# A nanobody against a Paenibacillus TniQ family protein

A surface rich in aromatic rings, prolines and small aliphatic side chains offers few charges by which to steer a partner. A binder must recognize it largely by shape, while supplying hydrogen bonds to backbone groups that it screens from water. This is the problem posed by a site on a TniQ family protein from Paenibacillus, approached here with a 118-residue nanobody. All structures and binding outcomes in this account are computed predictions, and none is measured.

Target sequence, possibly a single domain of the protein: MVMYGGMPLPYPDELLYSVITRYHLRMNNSSPKWTFRELFGTDYVIPTLDLPSHFDNLSPRSQIMCITSDQWIDEHTLYSYYAPFLPQSRSRQLKQMMRSNDGSGIHTLVGITASSMERNSELHFCPSCYEEDIQRFGEPYWHRVHQAVGVMVCPEHRIVLHRITHPVSDRHGLTVLPIARHLFQSHPLVLPIRERTHLLLH

Starting nanobody: QVQLQESGGGLVQAGGSLRLSCAASAAISSLYAVGWYRQAPGKERAAAAAAILDAGTFAADSVKGRFTISRDNAKNTVYLQMNSLKPEDTAVYYCAAISLLRVSESYWGQGTQVTVSS

Predicted starting complex, target first:
Amino acid sequence: MVMYGGMPLPYPDELLYSVITRYHLRMNNSSPKWTFRELFGTDYVIPTLDLPSHFDNLSPRSQIMCITSDQWIDEHTLYSYYAPFLPQSRSRQLKQMMRSNDGSGIHTLVGITASSMERNSELHFCPSCYEEDIQRFGEPYWHRVHQAVGVMVCPEHRIVLHRITHPVSDRHGLTVLPIARHLFQSHPLVLPIRERTHLLLH
Amino acid sequence: QVQLQESGGGLVQAGGSLRLSCAASAAISSLYAVGWYRQAPGKERAAAAAAILDAGTFAADSVKGRFTISRDNAKNTVYLQMNSLKPEDTAVYYCAAISLLRVSESYWGQGTQVTVSS
């Protein structure tokens, strides 16, 4: 197999999912499956937004960046938002599953621990971060903190996050945040009234 | 660095109530989560209940309906009202906070003992 140069460097607080989608676009591959085979050694893996696996296959390709599997997991996935609510043995097991070639039990493990946290089902972004990222880096990207459970407001800009309604993505499940604003529409998130009035454990 | 001080633990009979307090040195509205973890003898420390940002909550299944979390942002304090206490709630309760932007860093109080007698 021909080895390409390393993946692009992650931007500040960038999800791995976002790094992969940027890499896929730069490689101009006709299918995300080719990109996944390059990065993970198999095309059976479609990286999830929150808790992807196969990091031990990925980290050798990021050696030039000096980014380990543990650093990818801790800093570029939602692991660090879930792990505090799991027993320590479960948090360690979760990380080991994310490193491994078998991530099929990851979401069961999180659900079995009886976490009552709702998981986001869609990608979120801050419109001000979007413009700022284009100015700083030449392209927008998916910020990890915008995907964290319960985060409805951008921590930097203090505005309500948006979801996109008509994303420009290919049919293999990669959702790209387009550099051209006219290629998509977005809606601000709607804050639940119950969560705005006070916090309930029940 | 966030400093946390818990209070309100003690001995209580089964079916009784306690209220734990956790005072934070930083605005609790700027943290991802502030809440309580507990460690019973011979068991792992595990999350009991947490306030997540302005809107979210977490509660372990074993405490749902019995424990209520609330906050006073003016005092930077989070409260845990524990009702219908059971002997299995006996544990050291730690206040903990999770930073919003440095989420791999967590901050911990010293712990307060809660003992529920039968």
């Amino acid at each position: 197999m021909v080895m390409y140069g390393g993946m692009p460097l992650p931007y500040p607080d960038e999800l791995l999912y976002s790094v992969i989608t940027r890499y896929h676009l730069r490689m101009n591959n006709s299918s995300p499956k080719w990109t996944f085979r390059e990065l993970f050694g198999t095309d059976y893996v479609i990286p999830t937004l929150d808790l992807p696996s196969h990091f031990d296959n990925l980290s050798p390709r990021s050696q030039i960046m000096c980014i380990t599997s543990d650093q990818w997991i801790d800093e570029h996935t939602l692991y660090s938002y879930y792990a505090p609510f799991l027993p320590q043995s479960r948090s360690r097991q979760l990380k080991q599953m994310m490193r491994s070639n078998d991530g099929s039990g990851i979401h069961t493990l999180v659900g079995i621990t009886a976490s009552s946290m709702e998981r986001n089902s869609e990608l979120h972004f801050c419109p001000s971060c979007y413009e700022e990222d284009i100015q700083r880096f030449g392209e927008p990207y998916w910020h990890r903190v915008h995907q964290a459970v319960g985060v409805m407001v951008c921590p930097e800009h203090r505005i309500v996050l948006h979801r996109i309604t008509h994303p420009v993505s290919d049919r293999h499940g990669l959702t790209v945040l387009p550099i051209a604003r006219h290629l998509f529409q977005s809606h601000p998130l709607v804050l639940p009234i119950r969560e705005r009035t006070h916090l309930l454990l029940h | 660095q966030v400093q946390l001080q818990e209070s309100g633990g003690g001995l209580v009979q089964a079916g009784g109530s306690l209220r734990l307090s956790c005072a934070a040195s930083a605005a609790i509205s700027s943290l991802y989560a502030v809440g309580w973890y507990r460690q019973a003898p011979g068991k792992e420390r595990a999350a009991a209940a947490a306030a997540i940002l302005d809107a979210g909550t977490f509660a372990a299944d074993s405490v749902k309906g019995r424990f209520t979390i609330s906050r006073d942002n003016a005092k930077n304090t989070v409260y845990l009202q524990m009702n219908s206490l059971k002997p299995e709630d006996t544990a050291v309760y730690y206040c903990a906070a999770i930073s919003l932007l440095r989420v791999s860093e967590s901050y911990w109080g010293q712990g307060t003992q809660v003992t529920v007698s039968s």

Numbering runs sequentially along each chain and follows no antibody scheme. At the start, nanobody residues A33, A47, I52, F58 and I98 surround the target's helical F85. Nanobody Y32 and L53 meet the target loop containing V149, G150 and V151, while CDR3 reaches target S80, Y81, V145 and P155. From the framework, Y37 and E44 form hydrogen bonds to target P84 and S89, respectively.

Every substitution is in the nanobody. Each variant is compared with the working design, the best obtained up to that point.

## L31R

The thing to know about L31R is that it is predicted to weaken the interaction with the target greatly. L31, in CDR1, has no lasting contact with the target, and the arginine variant cannot be placed reliably, so contacts offer no explanation. Leucine may help shape the loop that presents its neighbor Y32. It is retained.

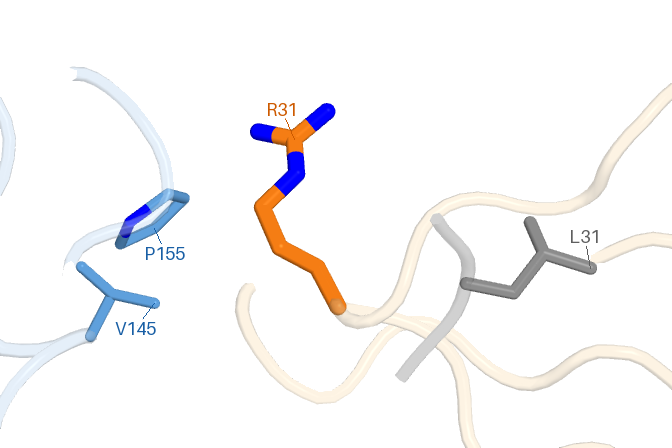
L31R overlaid on the earlier design's pose near target V145 and P155, with the old side chain gray, the new one orange and target residues blue. The close-ups each come from a single predicted structure, whose polar contacts are dashed; the description keeps to bonds found in a majority of the models.

## Y32K

Once Y32K is introduced, the nanobody is expected to become a much weaker binder. This CDR1 tyrosine lies against target Y81, V149 and V151 and hydrogen-bonds to the V149 backbone. With lysine, no dependable binding arrangement emerges. A flexible, charged chain is presumably a poor replacement for a flat ring in such nonpolar surroundings, and tyrosine stays.

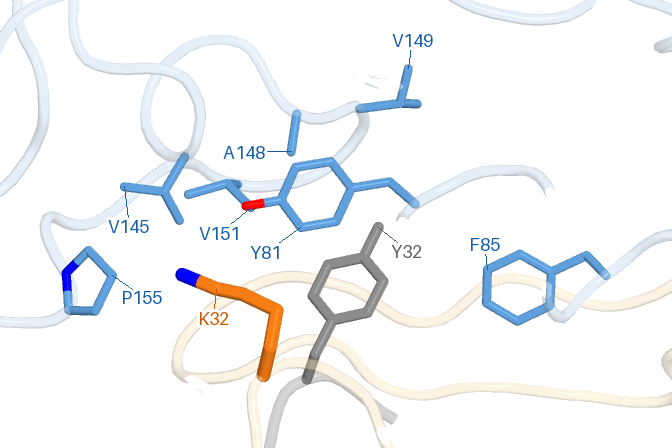
Y32K among target Y81, F85, V149 and V151.

## S104A

S104A probably makes no difference to predicted binding. Serine and alanine both only graze target S80 from CDR3, which suggests that the hydroxyl contributes little. The nanobody settles differently, bringing framework N73 against target H198, without evident benefit. The working design is unchanged.

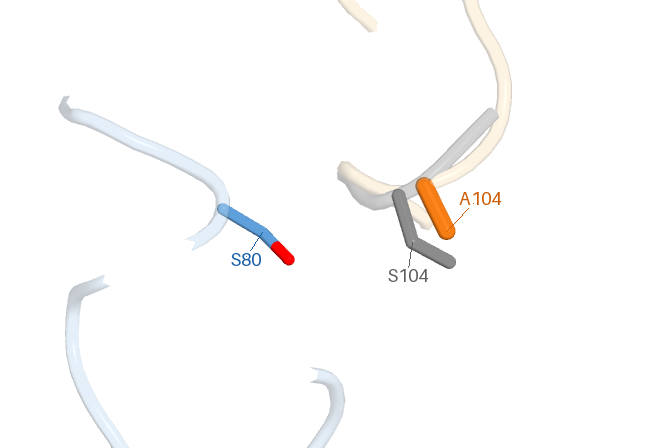
S104A beside target S80.

## Y32V

Y32V greatly weakens the predicted interaction, and the variant has no well-defined position on the target. Valine is nonpolar, but it is short and cannot reproduce the tyrosine's side-chain hydrogen bonding or its reach across target Y81, V149 and V151. Hydrophobicity alone appears insufficient here, and the substitution is dropped.

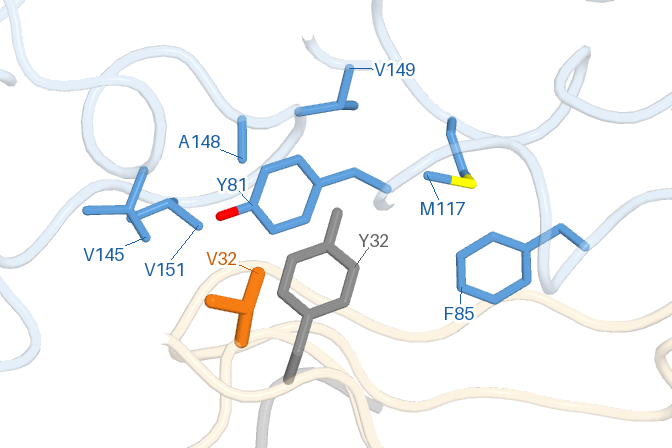
Y32V with target Y81, F85, V149 and V151.

## A55I

With A55I in place, the nanobody is predicted to bind neither more tightly nor more weakly. Alanine, in CDR2, merely brushes target L199, whereas isoleucine rests against target G150 and E195. In the adjusted complex, nanobody E44 gains contact with target Q88 but loses a hydrogen bond to S89. The added nonpolar bulk brings no net advantage and is not kept.

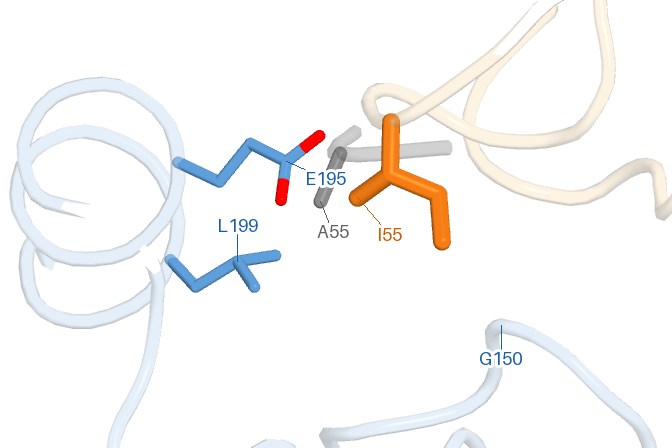
A55I near target G150, E195 and L199.

## Y32W

Y32W probably has little effect on computed binding. Tryptophan preserves the contact with target Y81 and the hydrogen bond to the V149 backbone, while exchanging packing against V149 and V151 for F85. The nanobody moves, and its E44, F58 and K64 gain contacts with target Q88, T113 and S116, respectively. Like tyrosine, tryptophan combines an aromatic face with a hydrogen-bond donor, which plausibly explains the tolerance. The working design keeps tyrosine.

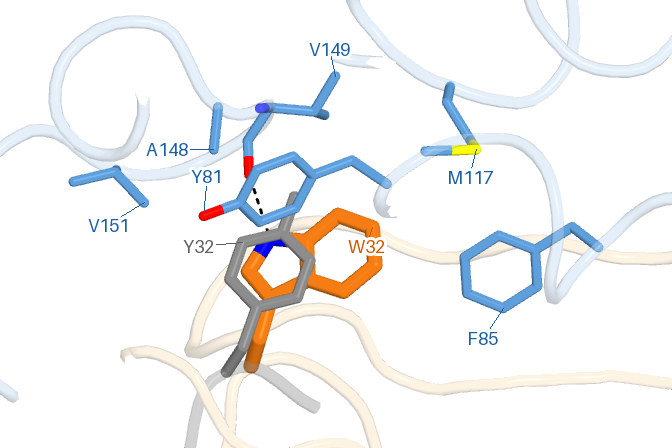
Y32W with target Y81, F85, V149 and V151.

## Y32R

The main point about Y32R is that it severely weakens the modelled interaction. No reliable complex is obtained to show what becomes of the tyrosine's contacts. Arginine has a planar end and can donate hydrogen bonds, but it brings a charge among target Y81, V149 and V151. Taken together, the variants at this position suggest a need for a neutral aromatic side chain, and Y32 remains.

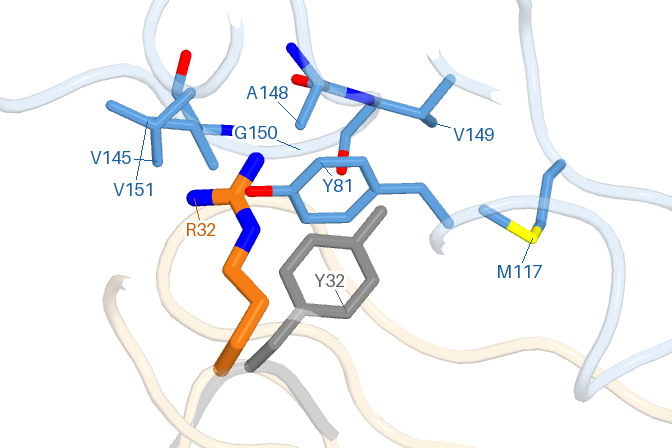
Y32R overlaid on the earlier design's pose, near target Y81, V149 and V151.

## A55R

Once A55R is introduced, the nanobody becomes a tighter binder in the prediction. Where alanine skimmed target L199, arginine makes light contact with target E195. Attraction between opposite charges could explain why arginine helps where isoleucine does not, although so slight a contact leaves this uncertain. The nanobody also repositions and its E44 meets target Q88, but that contact appears in neutral variants too. A55R enters the working design.

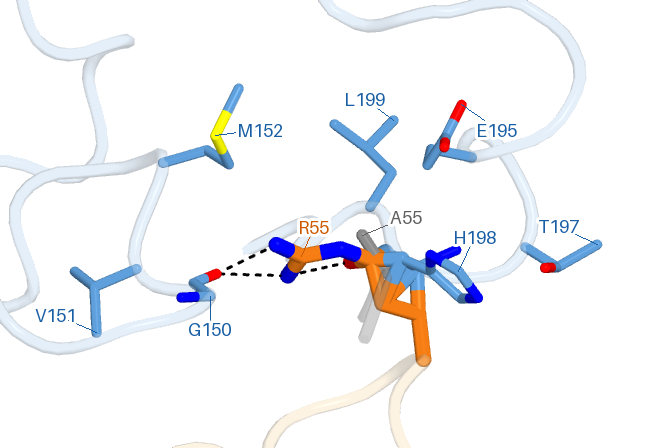
A55R near target G150, E195 and L199.

## V103P

V103P is predicted to improve binding greatly. Valine, in CDR3, sits against target S80 and Y81, and proline keeps both contacts while also reaching target R144. Elsewhere, nanobody E44 gains a hydrogen bond to the target's Q88 backbone. Because the proline ring restricts backbone rotation, it may hold CDR3 in a shape suited to these helices and lower the cost of ordering the loop. The working design now carries A55R+V103P.

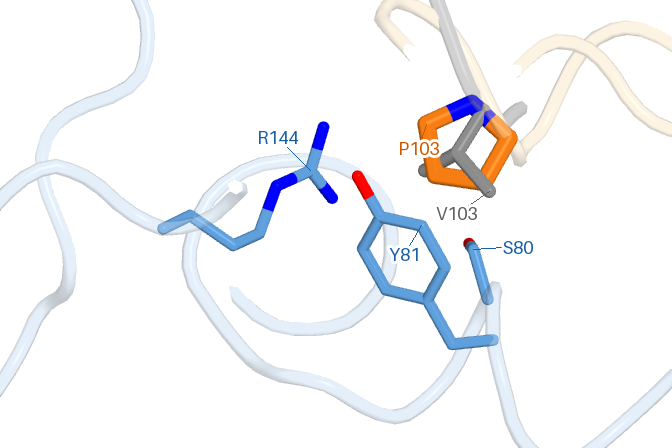
V103P with target S80, Y81 and R144.

## L31R in the A55R+V103P background

In this background, L31R greatly weakens the predicted interaction. Unlike leucine, the arginine engages the target, lying against P155 and hydrogen-bonding to its backbone. The nanobody shifts, and its S30, A50 and I52 gain contacts with target R158, F85 and G150, respectively. However, Y32 loses both target Y81 and its bond to the V149 backbone, and A33 leaves target F85. The new contacts seem a poor exchange for the hold that Y32 provides, so leucine stays.

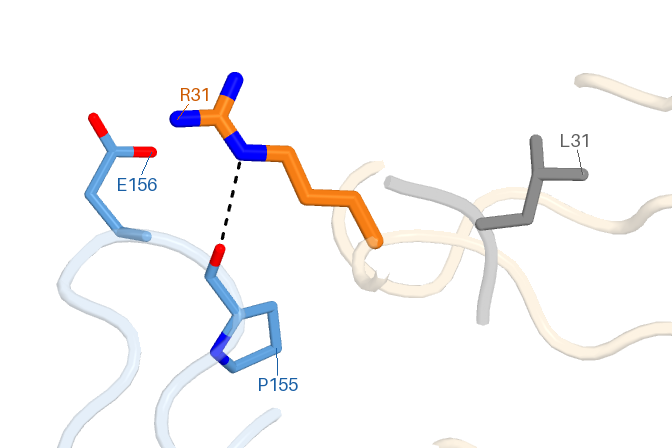
L31R near target P155 and E156, with the old binder overlaid on the new pose.

## I28T

After I28T, the nanobody is expected to bind about as well as before. Neither residue makes a persistent contact with the target, so exchanging a nonpolar branch for a polar one in this part of CDR1 seems to matter little. The substitution is not carried forward.

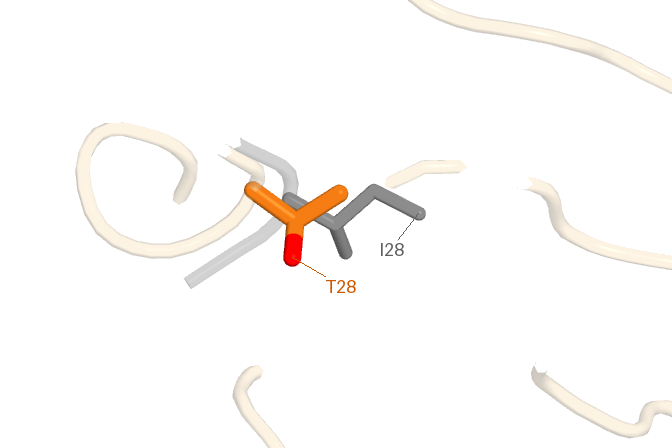
I28T, with no target residue close enough to be drawn.

## T57I

T57I probably leaves predicted binding unchanged. This CDR2 position stays out of regular contact with the target as either threonine or isoleucine, so the added hydrophobic surface has no partner to cover. Threonine is retained.

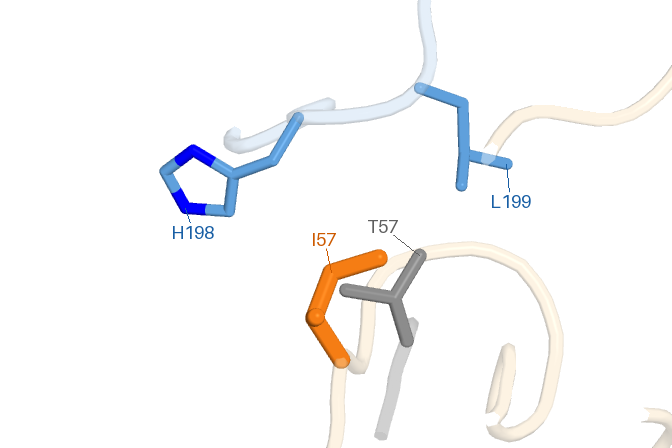
T57I with target H198 and L199.

## L100Y

The thing to know about L100Y is that it weakens the computed interaction. This CDR3 leucine contacts target V145 and P155, and its backbone hydrogen-bonds to target Y81. Tyrosine keeps these contacts and adds V151, but the nanobody moves: its L101 trades target P155 for E156, and R55 comes against target G150 and M152. The larger, more rigid side chain may be accommodated only at the expense of the surrounding fit. Leucine remains.

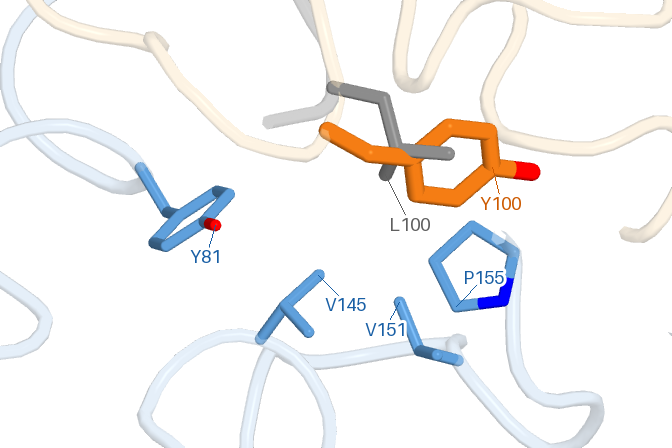
L100Y among target Y81, V145, V151 and P155.

## S30D

Once S30D is introduced, predicted binding is neither tighter nor weaker. Serine and aspartate both lack a stable target contact at this CDR1 position, and the new negative charge is presumably left facing water. The working design keeps serine.

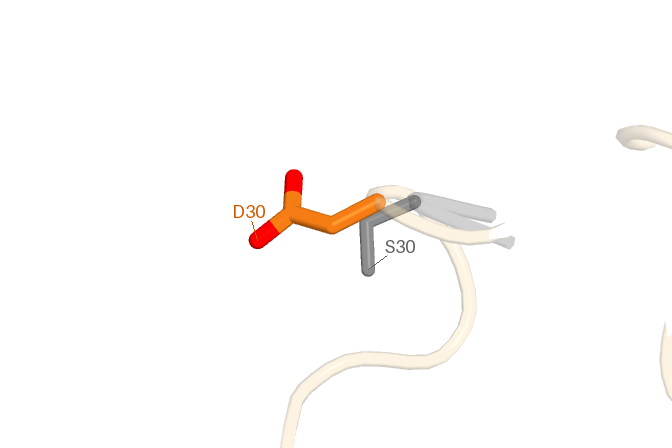
S30D, with no target residue near enough to be shown.

## D54M

D54M is expected to impair binding. The CDR2 aspartate has no consistent partner on the target, whereas methionine reaches target G150 and L199. As the complex rearranges, nanobody Y32 gains packing against target A148 and V149, and R55 against G150. Meanwhile L53 loses target G150 and V151, and F58 loses F85. Methionine appears to displace established nonpolar contacts in making its own, and it is discarded.

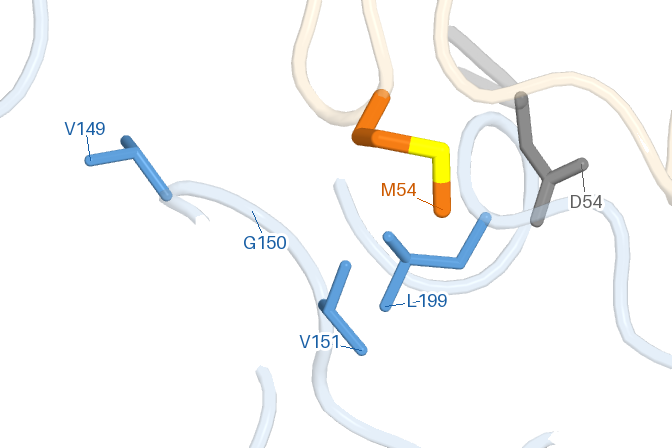
D54M near target G150, V151 and L199, with the old binder overlaid on the new pose.

## S104L

S104L weakens the predicted interaction with the target. Serine only just reaches target D74 and S80, while leucine presses against both. Nanobody Y32 gains packing against target V149, but within CDR3, L101 loses target P155 and P103 loses R144. Since alanine is tolerated in the starting background, the likely difficulty is bulk that disturbs the loop, perhaps compounded by a nonpolar group beside an aspartate. Serine stays.

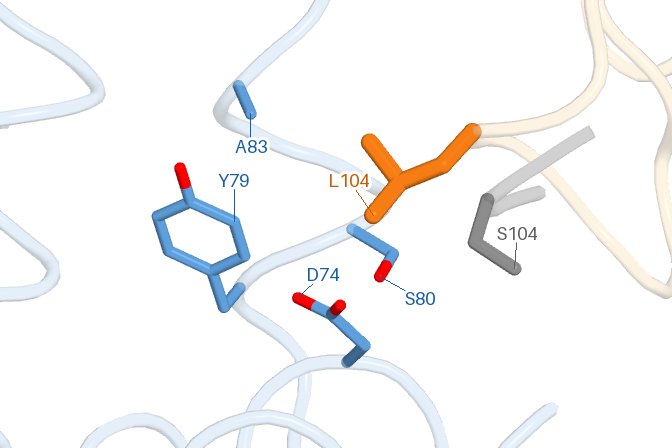
S104L near target D74 and S80.

## A33W

With A33W, the nanobody is predicted to be about as strong a binder as before. Alanine touches target F85 from CDR1, and tryptophan covers both P84 and F85. Nanobody S104 also gains a hydrogen bond to target E75. There is apparently room for a large ring, but the contacts do not explain why it brings no gain. The substitution is not adopted.

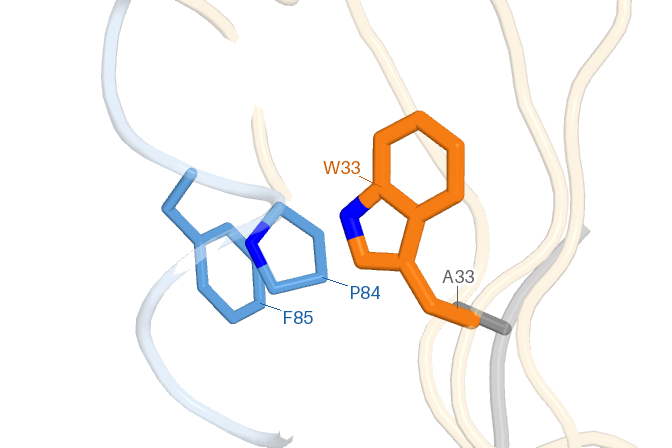
A33W with target P84 and F85.

## L53F

L53F probably makes no difference to modelled binding. Leucine lies over target G150 and V151, and phenylalanine moves this CDR2 contact to V151 and P155. Nanobody Y32 gains packing against target V149, while A33, E44 and L101 lose contact with target F85, P87 and P155, respectively. Either nonpolar side chain seems able to cover this loop, with gains and losses roughly balanced. Leucine is kept.

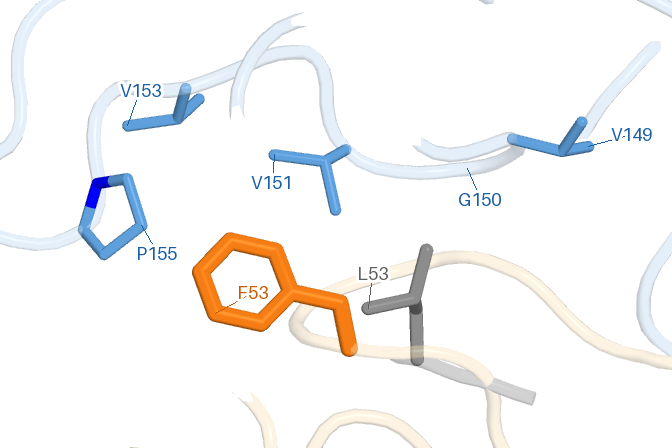
L53F near target G150, V151 and P155.

## The resulting design

The best design overall is A55R+V103P, which is predicted to bind far better than the starting nanobody and has a confidently modelled interface. In this final complex, R55 forms a salt bridge with target E195, although it also lies near the like charge of target R194.

Final nanobody: QVQLQESGGGLVQAGGSLRLSCAASAAISSLYAVGWYRQAPGKERAAAAAAILDRGTFAADSVKGRFTISRDNAKNTVYLQMNSLKPEDTAVYYCAAISLLRPSESYWGQGTQVTVSS

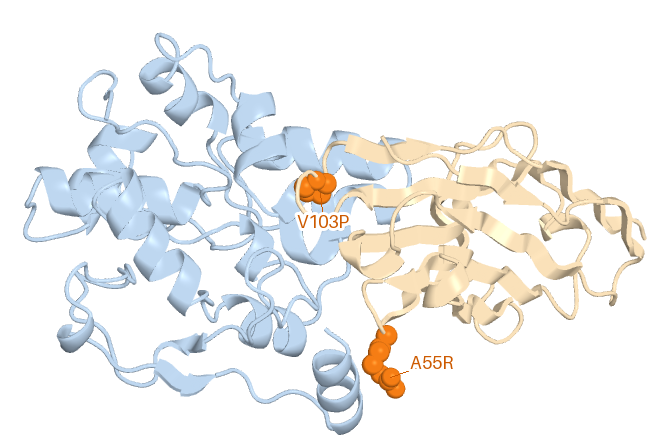
The whole final complex, with the target pale blue, the nanobody pale orange and the side chains that differ from the start as orange spheres.

## What this target asks of a binder

The predictions favor a nonpolar core secured by hydrogen bonds involving the backbone. Nanobody position 32 calls for an aromatic donor, tyrosine or tryptophan, that touches target Y81 and bonds to the V149 backbone. Leucine is preferred to tyrosine at position 100, against target V145 and P155, while position 53 accepts leucine or phenylalanine over V151. Nanobody Y37, E44, A47, I52, F58 and I98 cover the target stretch from P84 to S89, though their individual importance is untested.

Around this core, the predictions favor proline at nanobody position 103, against target S80, Y81 and R144, and arginine at position 55, within reach of target E195. Position 104 is best kept small. The changes tried at positions 28, 30, 33 and 57 offer no computed advantage.

The choices to avoid, on these predictions, are arginine at position 31, a cationic or short aliphatic side chain at 32, methionine at 54, and added bulk at 100 or 104. A side chain that gains contacts of its own can still lower predicted affinity, apparently by drawing its neighbors away from theirs.